The starting design is a 93-residue minibinder modelled against the thiol-disulfide oxidoreductase ResA from Sphingobacterium. Nothing here is measured: all structures and outcomes are computed predictions.

Target: MCRCYLGKGNPVSLSSFKGKFVLVDFWASWCGPCRAENPNVVNAYNQFKAQNFTVIGVSLDKADAREKWLKAVKDDDLPWTQVSDLKGWNTEVAKAYGVNAIPQNFLIDPNGKIVAKDLRGPALQKTLAELL

Starting design: GNYENLSNKERFMLYWREWSRKTGEELAKKSKNEDDYAQRVKEYYKKYGFDPDQKEQRKLFLRELARVYIEKVGGSDEEVDLLYERLLLLVLR

Modelled complex:
Amino acid sequence: MCRCYLGKGNPVSLSSFKGKFVLVDFWASWCGPCRAENPNVVNAYNQFKAQNFTVIGVSLDKADAREKWLKAVKDDDLPWTQVSDLKGWNTEVAKAYGVNAIPQNFLIDPNGKIVAKDLRGPALQKTLAELL
Amino acid sequence: GNYENLSNKERFMLYWREWSRKTGEELAKKSKNEDDYAQRVKEYYKKYGFDPDQKEQRKLFLRELARVYIEKVGGSDEEVDLLYERLLLLVLR
Repeated sequence: MCRCYLGKGNPVSLSSFKGKFVLVDFWASWCGPCRAENPNVVNAYNQFKAQNFTVIGVSLDKADAREKWLKAVKDDDLPWTQVSDLKGWNTEVAKAYGVNAIPQNFLIDPNGKIVAKDLRGPALQKTLAELL
Repeated sequence: GNYENLSNKERFMLYWREWSRKTGEELAKKSKNEDDYAQRVKEYYKKYGFDPDQKEQRKLFLRELARVYIEKVGGSDEEVDLLYERLLLLVLR
């Protein structure tokens, strides 16, 4: 069981999201292309959240960038659960998913199975419409 | 699509290059001249900040921004290199 922290430091288990489609979105405040995609992810979240869907943001910011991470969440109006252990590329969840480059994401079905990955731009909405 | 077979490294380079060019184009549209462009790039970089451990992303970003501007004004590859070095010095100090 991976324990990740909300922006306020509260632990969150990824297993608590079983039963939903979950987009696990790996990003960081310093990642320009991640930030550029965030509005599209917000649009997809708002469009599909009523259909048993949510997003979890996993930040690869380090501890010395915690304030930048929290500011980026606010500036980009990200309404979903945000977690980080603030260890950059050594983030436990990122290592578990084999993430060594961002942006990257994984769509997880209600049984915890990865059913798509690397969804961005129009492909994100298209895949959600097909699978949800 | 052809990009769906890309390695993580290739996908990383594609996304960061695309984003960098788009950003450079937006800043160049607002800029009166090279000095104005360089100042806008500095302000953009300082506002968003890049992780110090991501030197390759910084180099890719600034080189693409230099290339975009010099292409717009009809300059040479040598002028791209000169603008790149200028931008790098501005964001590092």

The binder's first helix supplies most of the interface. Its Trp16 and Trp19 cover the target's Trp30 to Pro33 stretch, while Arg11, Phe12 and Tyr15 face the target loops carrying Ala101, Pro103 and Asp118. A binder loop reaches the target's Trp30 and Lys62. Each trial is compared with the baseline, the best design so far.

## Trial 1: position 15

Alanine goes in place of Tyr15, which packs against the target's Pro103, Asp118 and Arg120 and hydrogen-bonds to Asp118. The substitution is predicted to reduce affinity. No reliable pose emerges, suggesting that the starting interface depends on this ring or its hydroxyl.

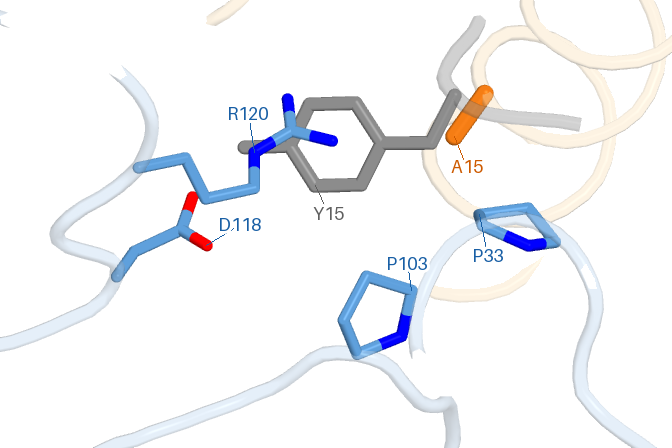
Alanine (orange) in place of Tyr15 (gray), with target Pro33, Pro103, Asp118 and Arg120 in blue. Only one of the repeated predictions is pictured each time, with dashes for its possible hydrogen bonds; the text follows the consensus of the predictions, so the two can differ.

## Trial 2: positions 8 and 54

Leucine goes in place of Asn8, which grazes the target's Asn100 and Gln104, and threonine in place of Gln54, which rests on its Trp30. Modelled binding moves downward. The pose becomes uncertain, and either substitution could be responsible.

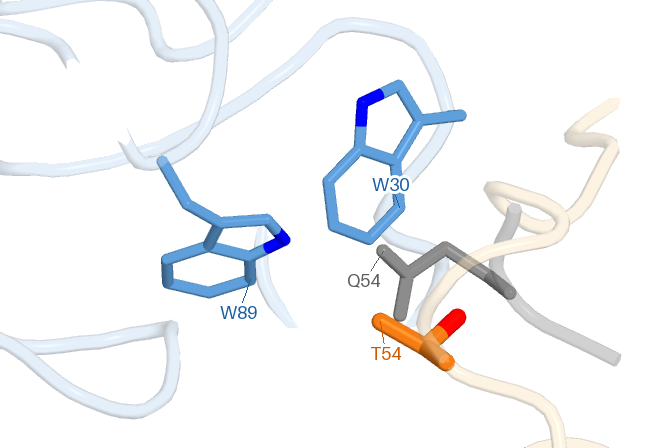
Threonine in place of Gln54, with target Trp30 and Trp89.

## Trial 3: positions 11 and 50

Phenylalanine goes in place of Arg11, which salt-bridges the target's Asp118 and hydrogen-bonds to its Pro103 backbone. Valine goes in place of Phe50, which skims target Trp30. The binder is now expected to bind far more loosely and has no dependable pose. Losing arginine's polar bonds may contribute, though valine's effect cannot be separated.

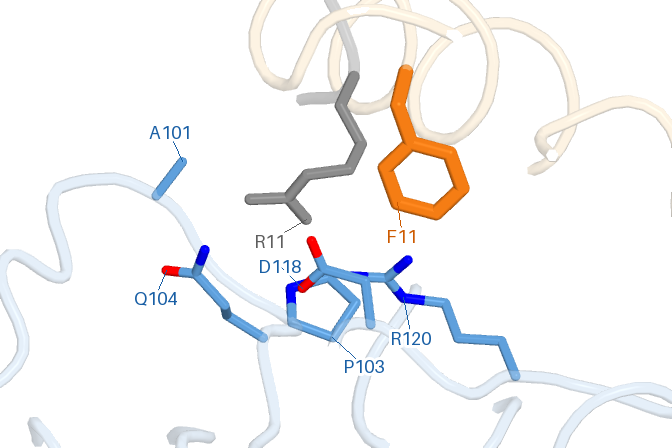
Phenylalanine in place of Arg11, with target Pro103, Asp118 and Arg120.

## Trial 4: position 54

Alanine goes in place of Gln54, the neighbor of the target's Trp30. This leaves a predicted binder of about equal strength, and the baseline stands. Ala54 makes no persistent contact, so glutamine's packing probably adds little.

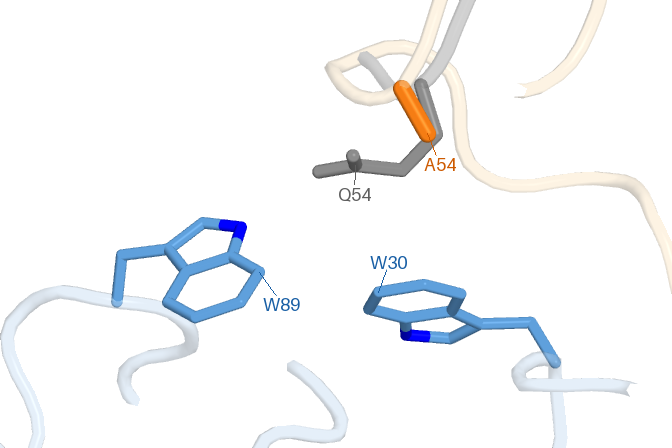
Alanine in place of Gln54, with target Trp30 and Trp89.

## Trial 5: position 15

Histidine goes in place of Tyr15, which lies against the target's Pro103, Asp118 and Arg120. The prediction is reduced affinity, with no settled pose. Histidine is aromatic and polar, but perhaps too short to reproduce tyrosine's bond to Asp118.

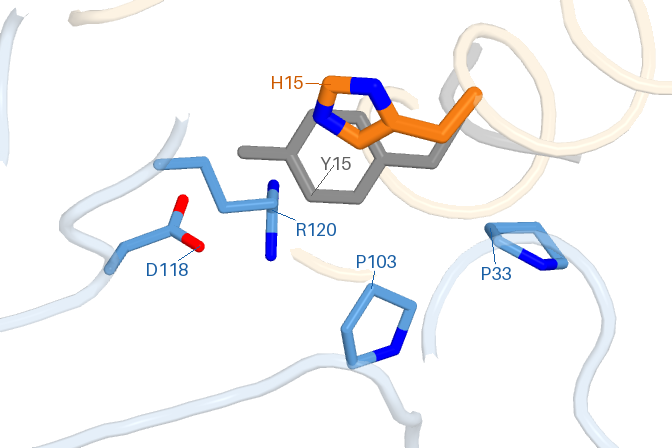
Histidine in place of Tyr15, with target Pro103, Asp118 and Arg120.

## Trial 6: positions 8, 11, 12 and 54

Serine goes in place of Asn8, tyrosine in place of Arg11, serine in place of Phe12 and alanine in place of Gln54. The old residues respectively graze the target's Asn100 and Gln104, bond to Asp118 and Pro103, pack on Ala101 and rest on Trp30. Modelled binding moves upward, and this becomes the baseline.

Ser8 packs against target Gln104 and hydrogen-bonds to Asp118, which Tyr11 now leans on and Tyr15 no longer bonds to. Ser12 keeps the Ala101 contact and hydrogen-bonds to the Pro103 backbone. Binder Lys9 also reaches Ala101, and Ala54 touches Trp30. Small hydroxyl side chains may let the helix sit closer while taking over arginine's partners, but the credit belongs to the set.

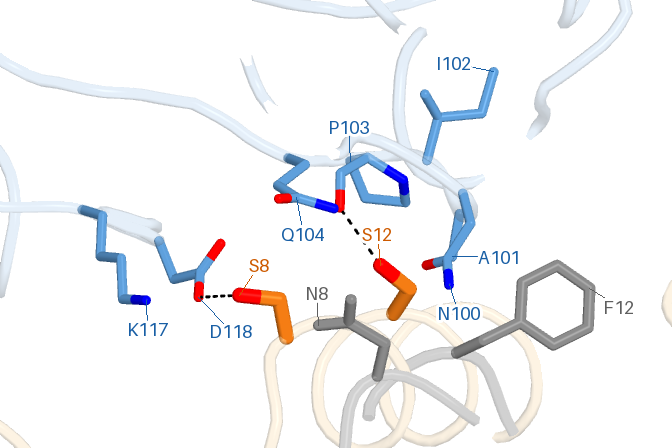
Serines in place of Phe12 and Asn8, with target Ala101, Pro103, Gln104 and Asp118.

## Trial 7: position 8

Glutamate goes in place of Ser8, the hydrogen-bond donor to the target's Asp118. The model has this variant binding far more loosely, without a trustworthy pose. Glutamate is longer, cannot donate that bond and probably repels the aspartate.

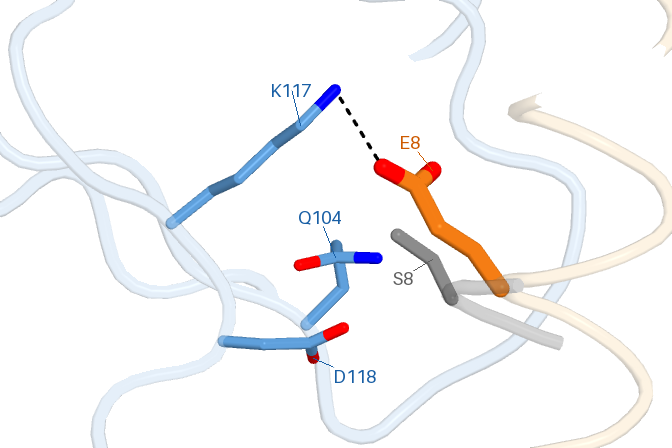
Glutamate in place of Ser8, with target Gln104, Lys117 and Asp118.

## Trial 8: positions 15 and 60

Alanine goes in place of Tyr15, now packed on the target's Pro103 and Arg120, and isoleucine in place of Leu60, which has no lasting target contact. The pair leaves a stronger predicted binder and is carried forward.

Ala15 touches only Pro103, and Ile60 stays off the target. Why the contrast with trial 1? Ser8 now supplies the bond to Asp118, plausibly making tyrosine dispensable. The gain itself could come from either substitution.

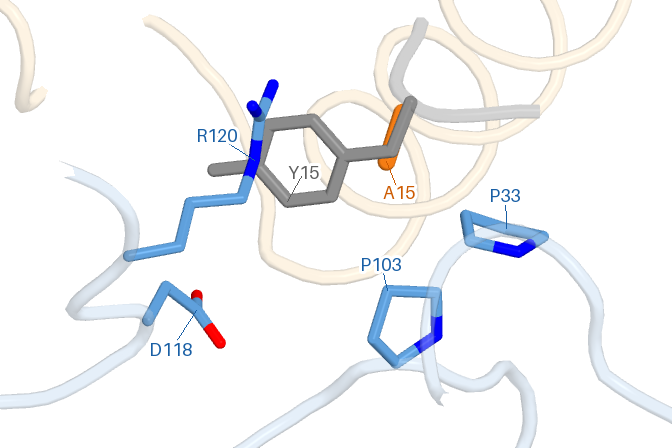
Alanine in place of Tyr15, with target Pro103, Asp118 and Arg120.

## Trial 9: position 53

Asparagine goes in place of Asp53, which forms a salt bridge with the target's Lys62. The computed effect is lower affinity. Asn53 only brushes the lysine. Since the two side chains are similar in shape, the lost charge is the likely cause.

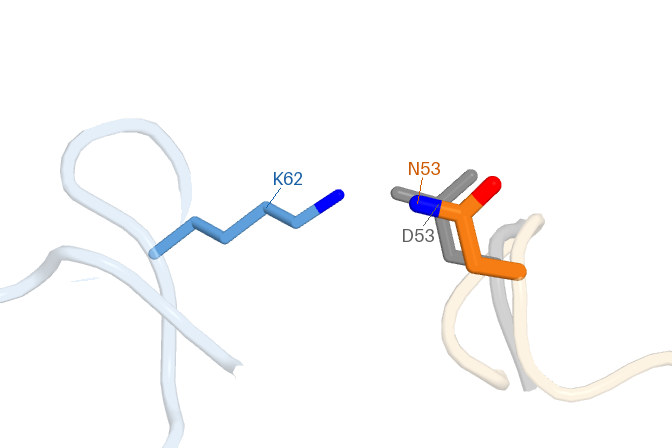
Asparagine in place of Asp53, with target Lys62.

## Trial 10: position 19

Leucine goes in place of Trp19, which covers the target's Gly32 and Pro33. Predicted binding falls sharply, and no convincing pose remains. Glycine and proline offer a shallow surface that a broad, flat ring probably covers better than a smaller, branched side chain.

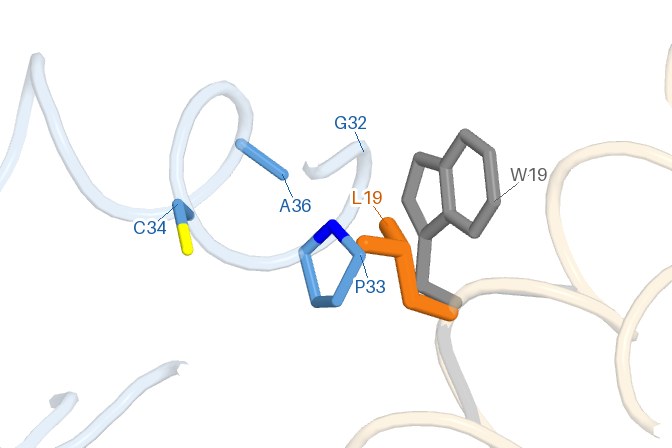
Leucine in place of Trp19, overlaid on the baseline pose, with target Gly32, Pro33 and Ala36.

## Trial 11: positions 11, 16, 48 and 57

Leucine goes in place of Tyr11, histidine in place of Trp16, proline in place of Tyr48 and isoleucine in place of Gln57. Tyr11 leans on the target's Asp118, while Trp16 spans its Trp30, Cys31 and Pro33 and hydrogen-bonds to the Ile102 backbone. Tyr48 and Gln57 just graze target Trp30 and Trp89, respectively. The variant is expected to bind more loosely.

Leu11 still meets Asp118, and His16 keeps the backbone bond and Pro33 but loses Trp30 and Cys31. Pro48 touches target Lys68, Ile57 makes no regular contact, and binder Asp51 loses a salt bridge to Lys62. The smaller ring and a proline within a helix are both plausible causes.

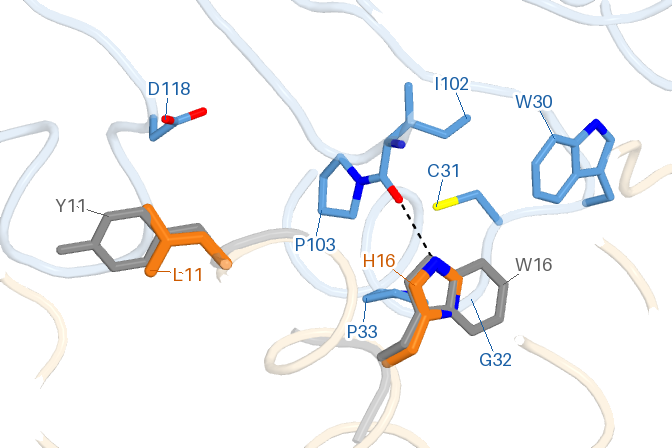
Histidine in place of Trp16 and leucine in place of Tyr11, with target Trp30, Cys31, Pro33, Ile102 and Asp118.

## Trial 12: position 44

Isoleucine goes in place of Tyr44, a second-helix residue with no sustained target contact. This leaves a stronger binder in the model and becomes the baseline. Ile44 also stays off the target, but binder Tyr48, one turn along, now packs on target Trp30 and Gly32. The effect seems indirect, perhaps through giving Tyr48 room to settle.

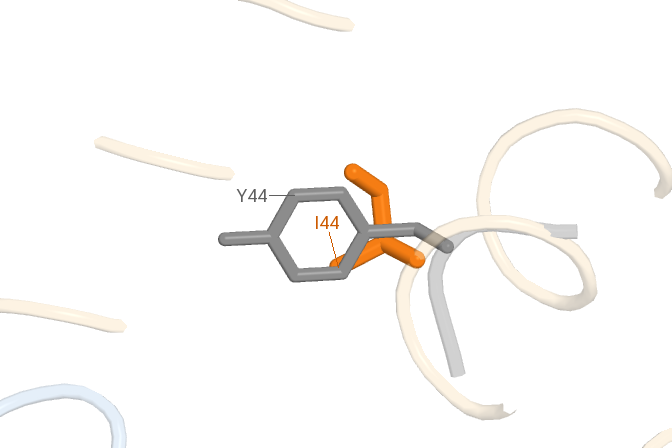
Isoleucine in place of Tyr44, with no target residue near enough to draw.

## Trial 13: positions 8, 11, 49 and 51

Valine goes in place of Ser8 and phenylalanine in place of Tyr11, which both contact the target's Asp118. Aspartate goes in place of Gly49, which skims target Trp30 and Lys68, and leucine in place of Asp51, which touches Trp30 and salt-bridges Lys62. The set is predicted to reduce affinity greatly.

Phe11 packs more widely, and Asp49 pairs with Lys68. However, Val8 cannot bond to Asp118, Leu51 loses Lys62, and binder Ser12 shifts its backbone partner from Pro103 to Ile102. The added contacts apparently cannot repay the lost polar bonds.

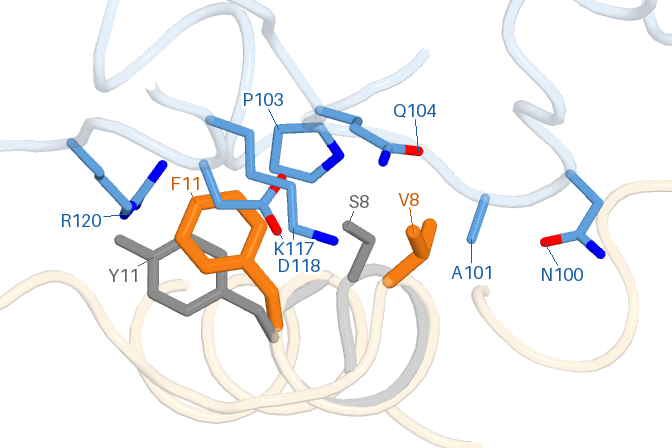
Phenylalanine in place of Tyr11 and valine in place of Ser8, with target Pro103, Gln104, Asp118 and Arg120.

## Trial 14: positions 12, 15, 49 and 51

Isoleucine goes in place of Ser12, which hydrogen-bonds to the target's Pro103 backbone, and leucine in place of Ala15, which touches that proline. Glutamine goes in place of Gly49, near target Lys68, and alanine in place of Asp51, the partner of Lys62. Modelled binding drops steeply.

Leu15 reaches target Arg120 and Gln49 hydrogen-bonds to Lys68, but the bonds to Pro103 and Lys62 vanish. Even the unchanged Ser8 loses Gln104 and Asp118, suggesting that added bulk displaces the helix.

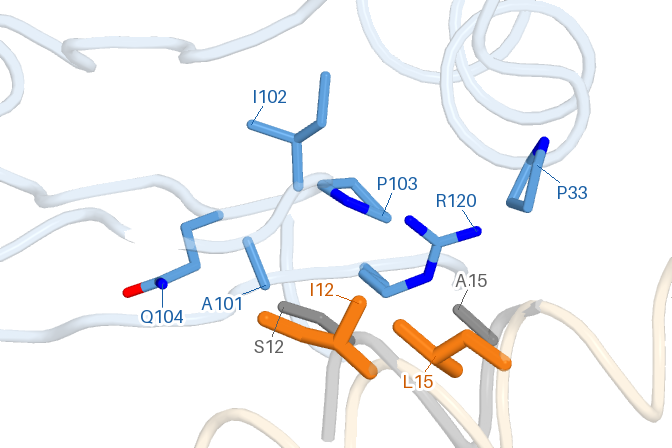
Isoleucine in place of Ser12 and leucine in place of Ala15, with target Ala101, Ile102, Pro103 and Arg120.

## Trial 15: positions 8, 11, 12 and 16

Asparagine goes in place of Ser8, arginine in place of Tyr11 and phenylalanine in place of Ser12, restoring the starting residues facing the target's Pro103 and Asp118. Tyrosine goes in place of Trp16, which covers target Trp30, Cys31 and Pro33. Binding is expected to be far looser, and the pose is unresolved. The restored trio may need the Tyr15 it originally had, or tyrosine may stand in poorly for Trp16.

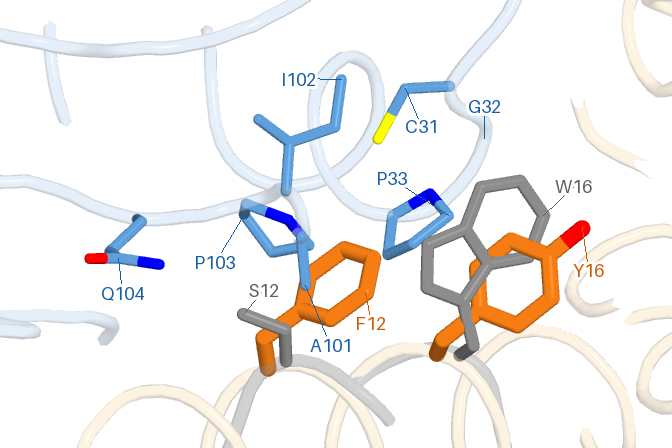
Phenylalanine in place of Ser12 and tyrosine in place of Trp16, overlaid on the baseline pose, with target Cys31, Pro33, Ala101 and Pro103.

## Trial 16: positions 11 and 19

Isoleucine goes in place of Tyr11, which rests on the target's Asp118 and Arg120, and threonine in place of Trp19, which covers its Gly32 and Pro33. The pair leaves a weaker predicted binder. Ile11 keeps only Asp118 and Thr19 only Pro33, while binder Ser12 loses its Pro103 bond and Tyr48 leaves Trp30. Smaller side chains probably cover too little surface.

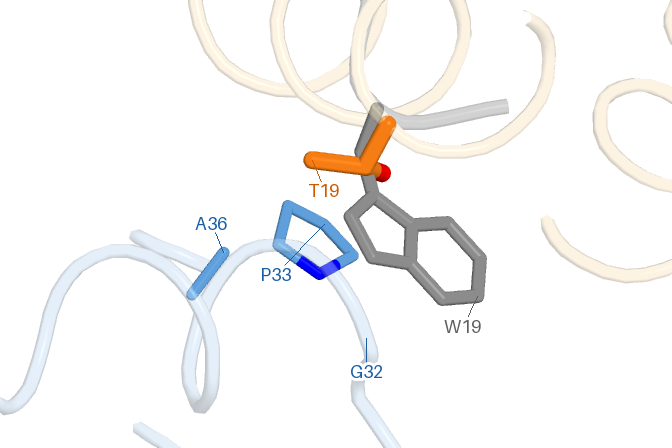
Threonine in place of Trp19, with target Gly32, Pro33 and Ala36.

## What the target wants

The best design comes from trial 12, with a confidently modelled interface and far better predicted binding than the start. It carries Ser8, Tyr11, Ser12, Ala15, Ile44, Ala54 and Ile60.

Final design: GNYENLSSKEYSMLAWREWSRKTGEELAKKSKNEDDYAQRVKEIYKKYGFDPDAKEQRKIFLRELARVYIEKVGGSDEEVDLLYERLLLLVLR

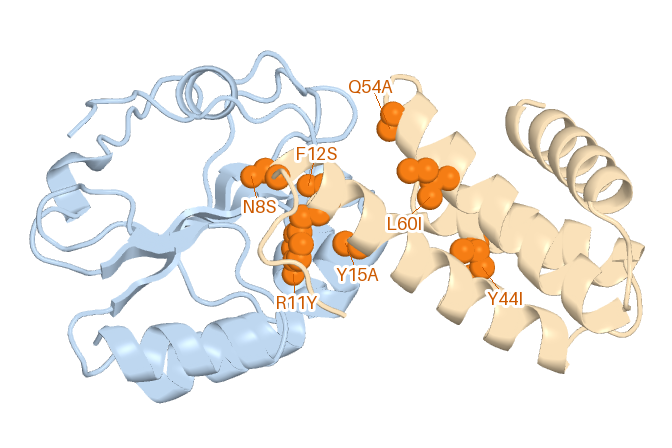
The final complex, with the target pale blue, the binder pale orange and side chains that differ from the start as orange spheres.

The predictions favor broad aromatic rings over the target's Trp30 to Pro33 stretch: binder Trp16, which also bonds to the Ile102 backbone, Trp19, and Tyr48 with isoleucine nearby at 44. Facing target Pro103 and Asp118, they favor small hydrogen-bond donors at binder positions 8 and 12, tyrosine at 11 and, once these are present, alanine at 15. Target Lys62 is best met by the binder's Asp51 and Asp53.

They disfavor a negative charge at binder position 8, a smaller side chain at 19 and a neutral one at 53. On evidence from combined substitutions only, also avoid shrinking Trp16 or trading the serines and Asp51 for hydrophobic residues.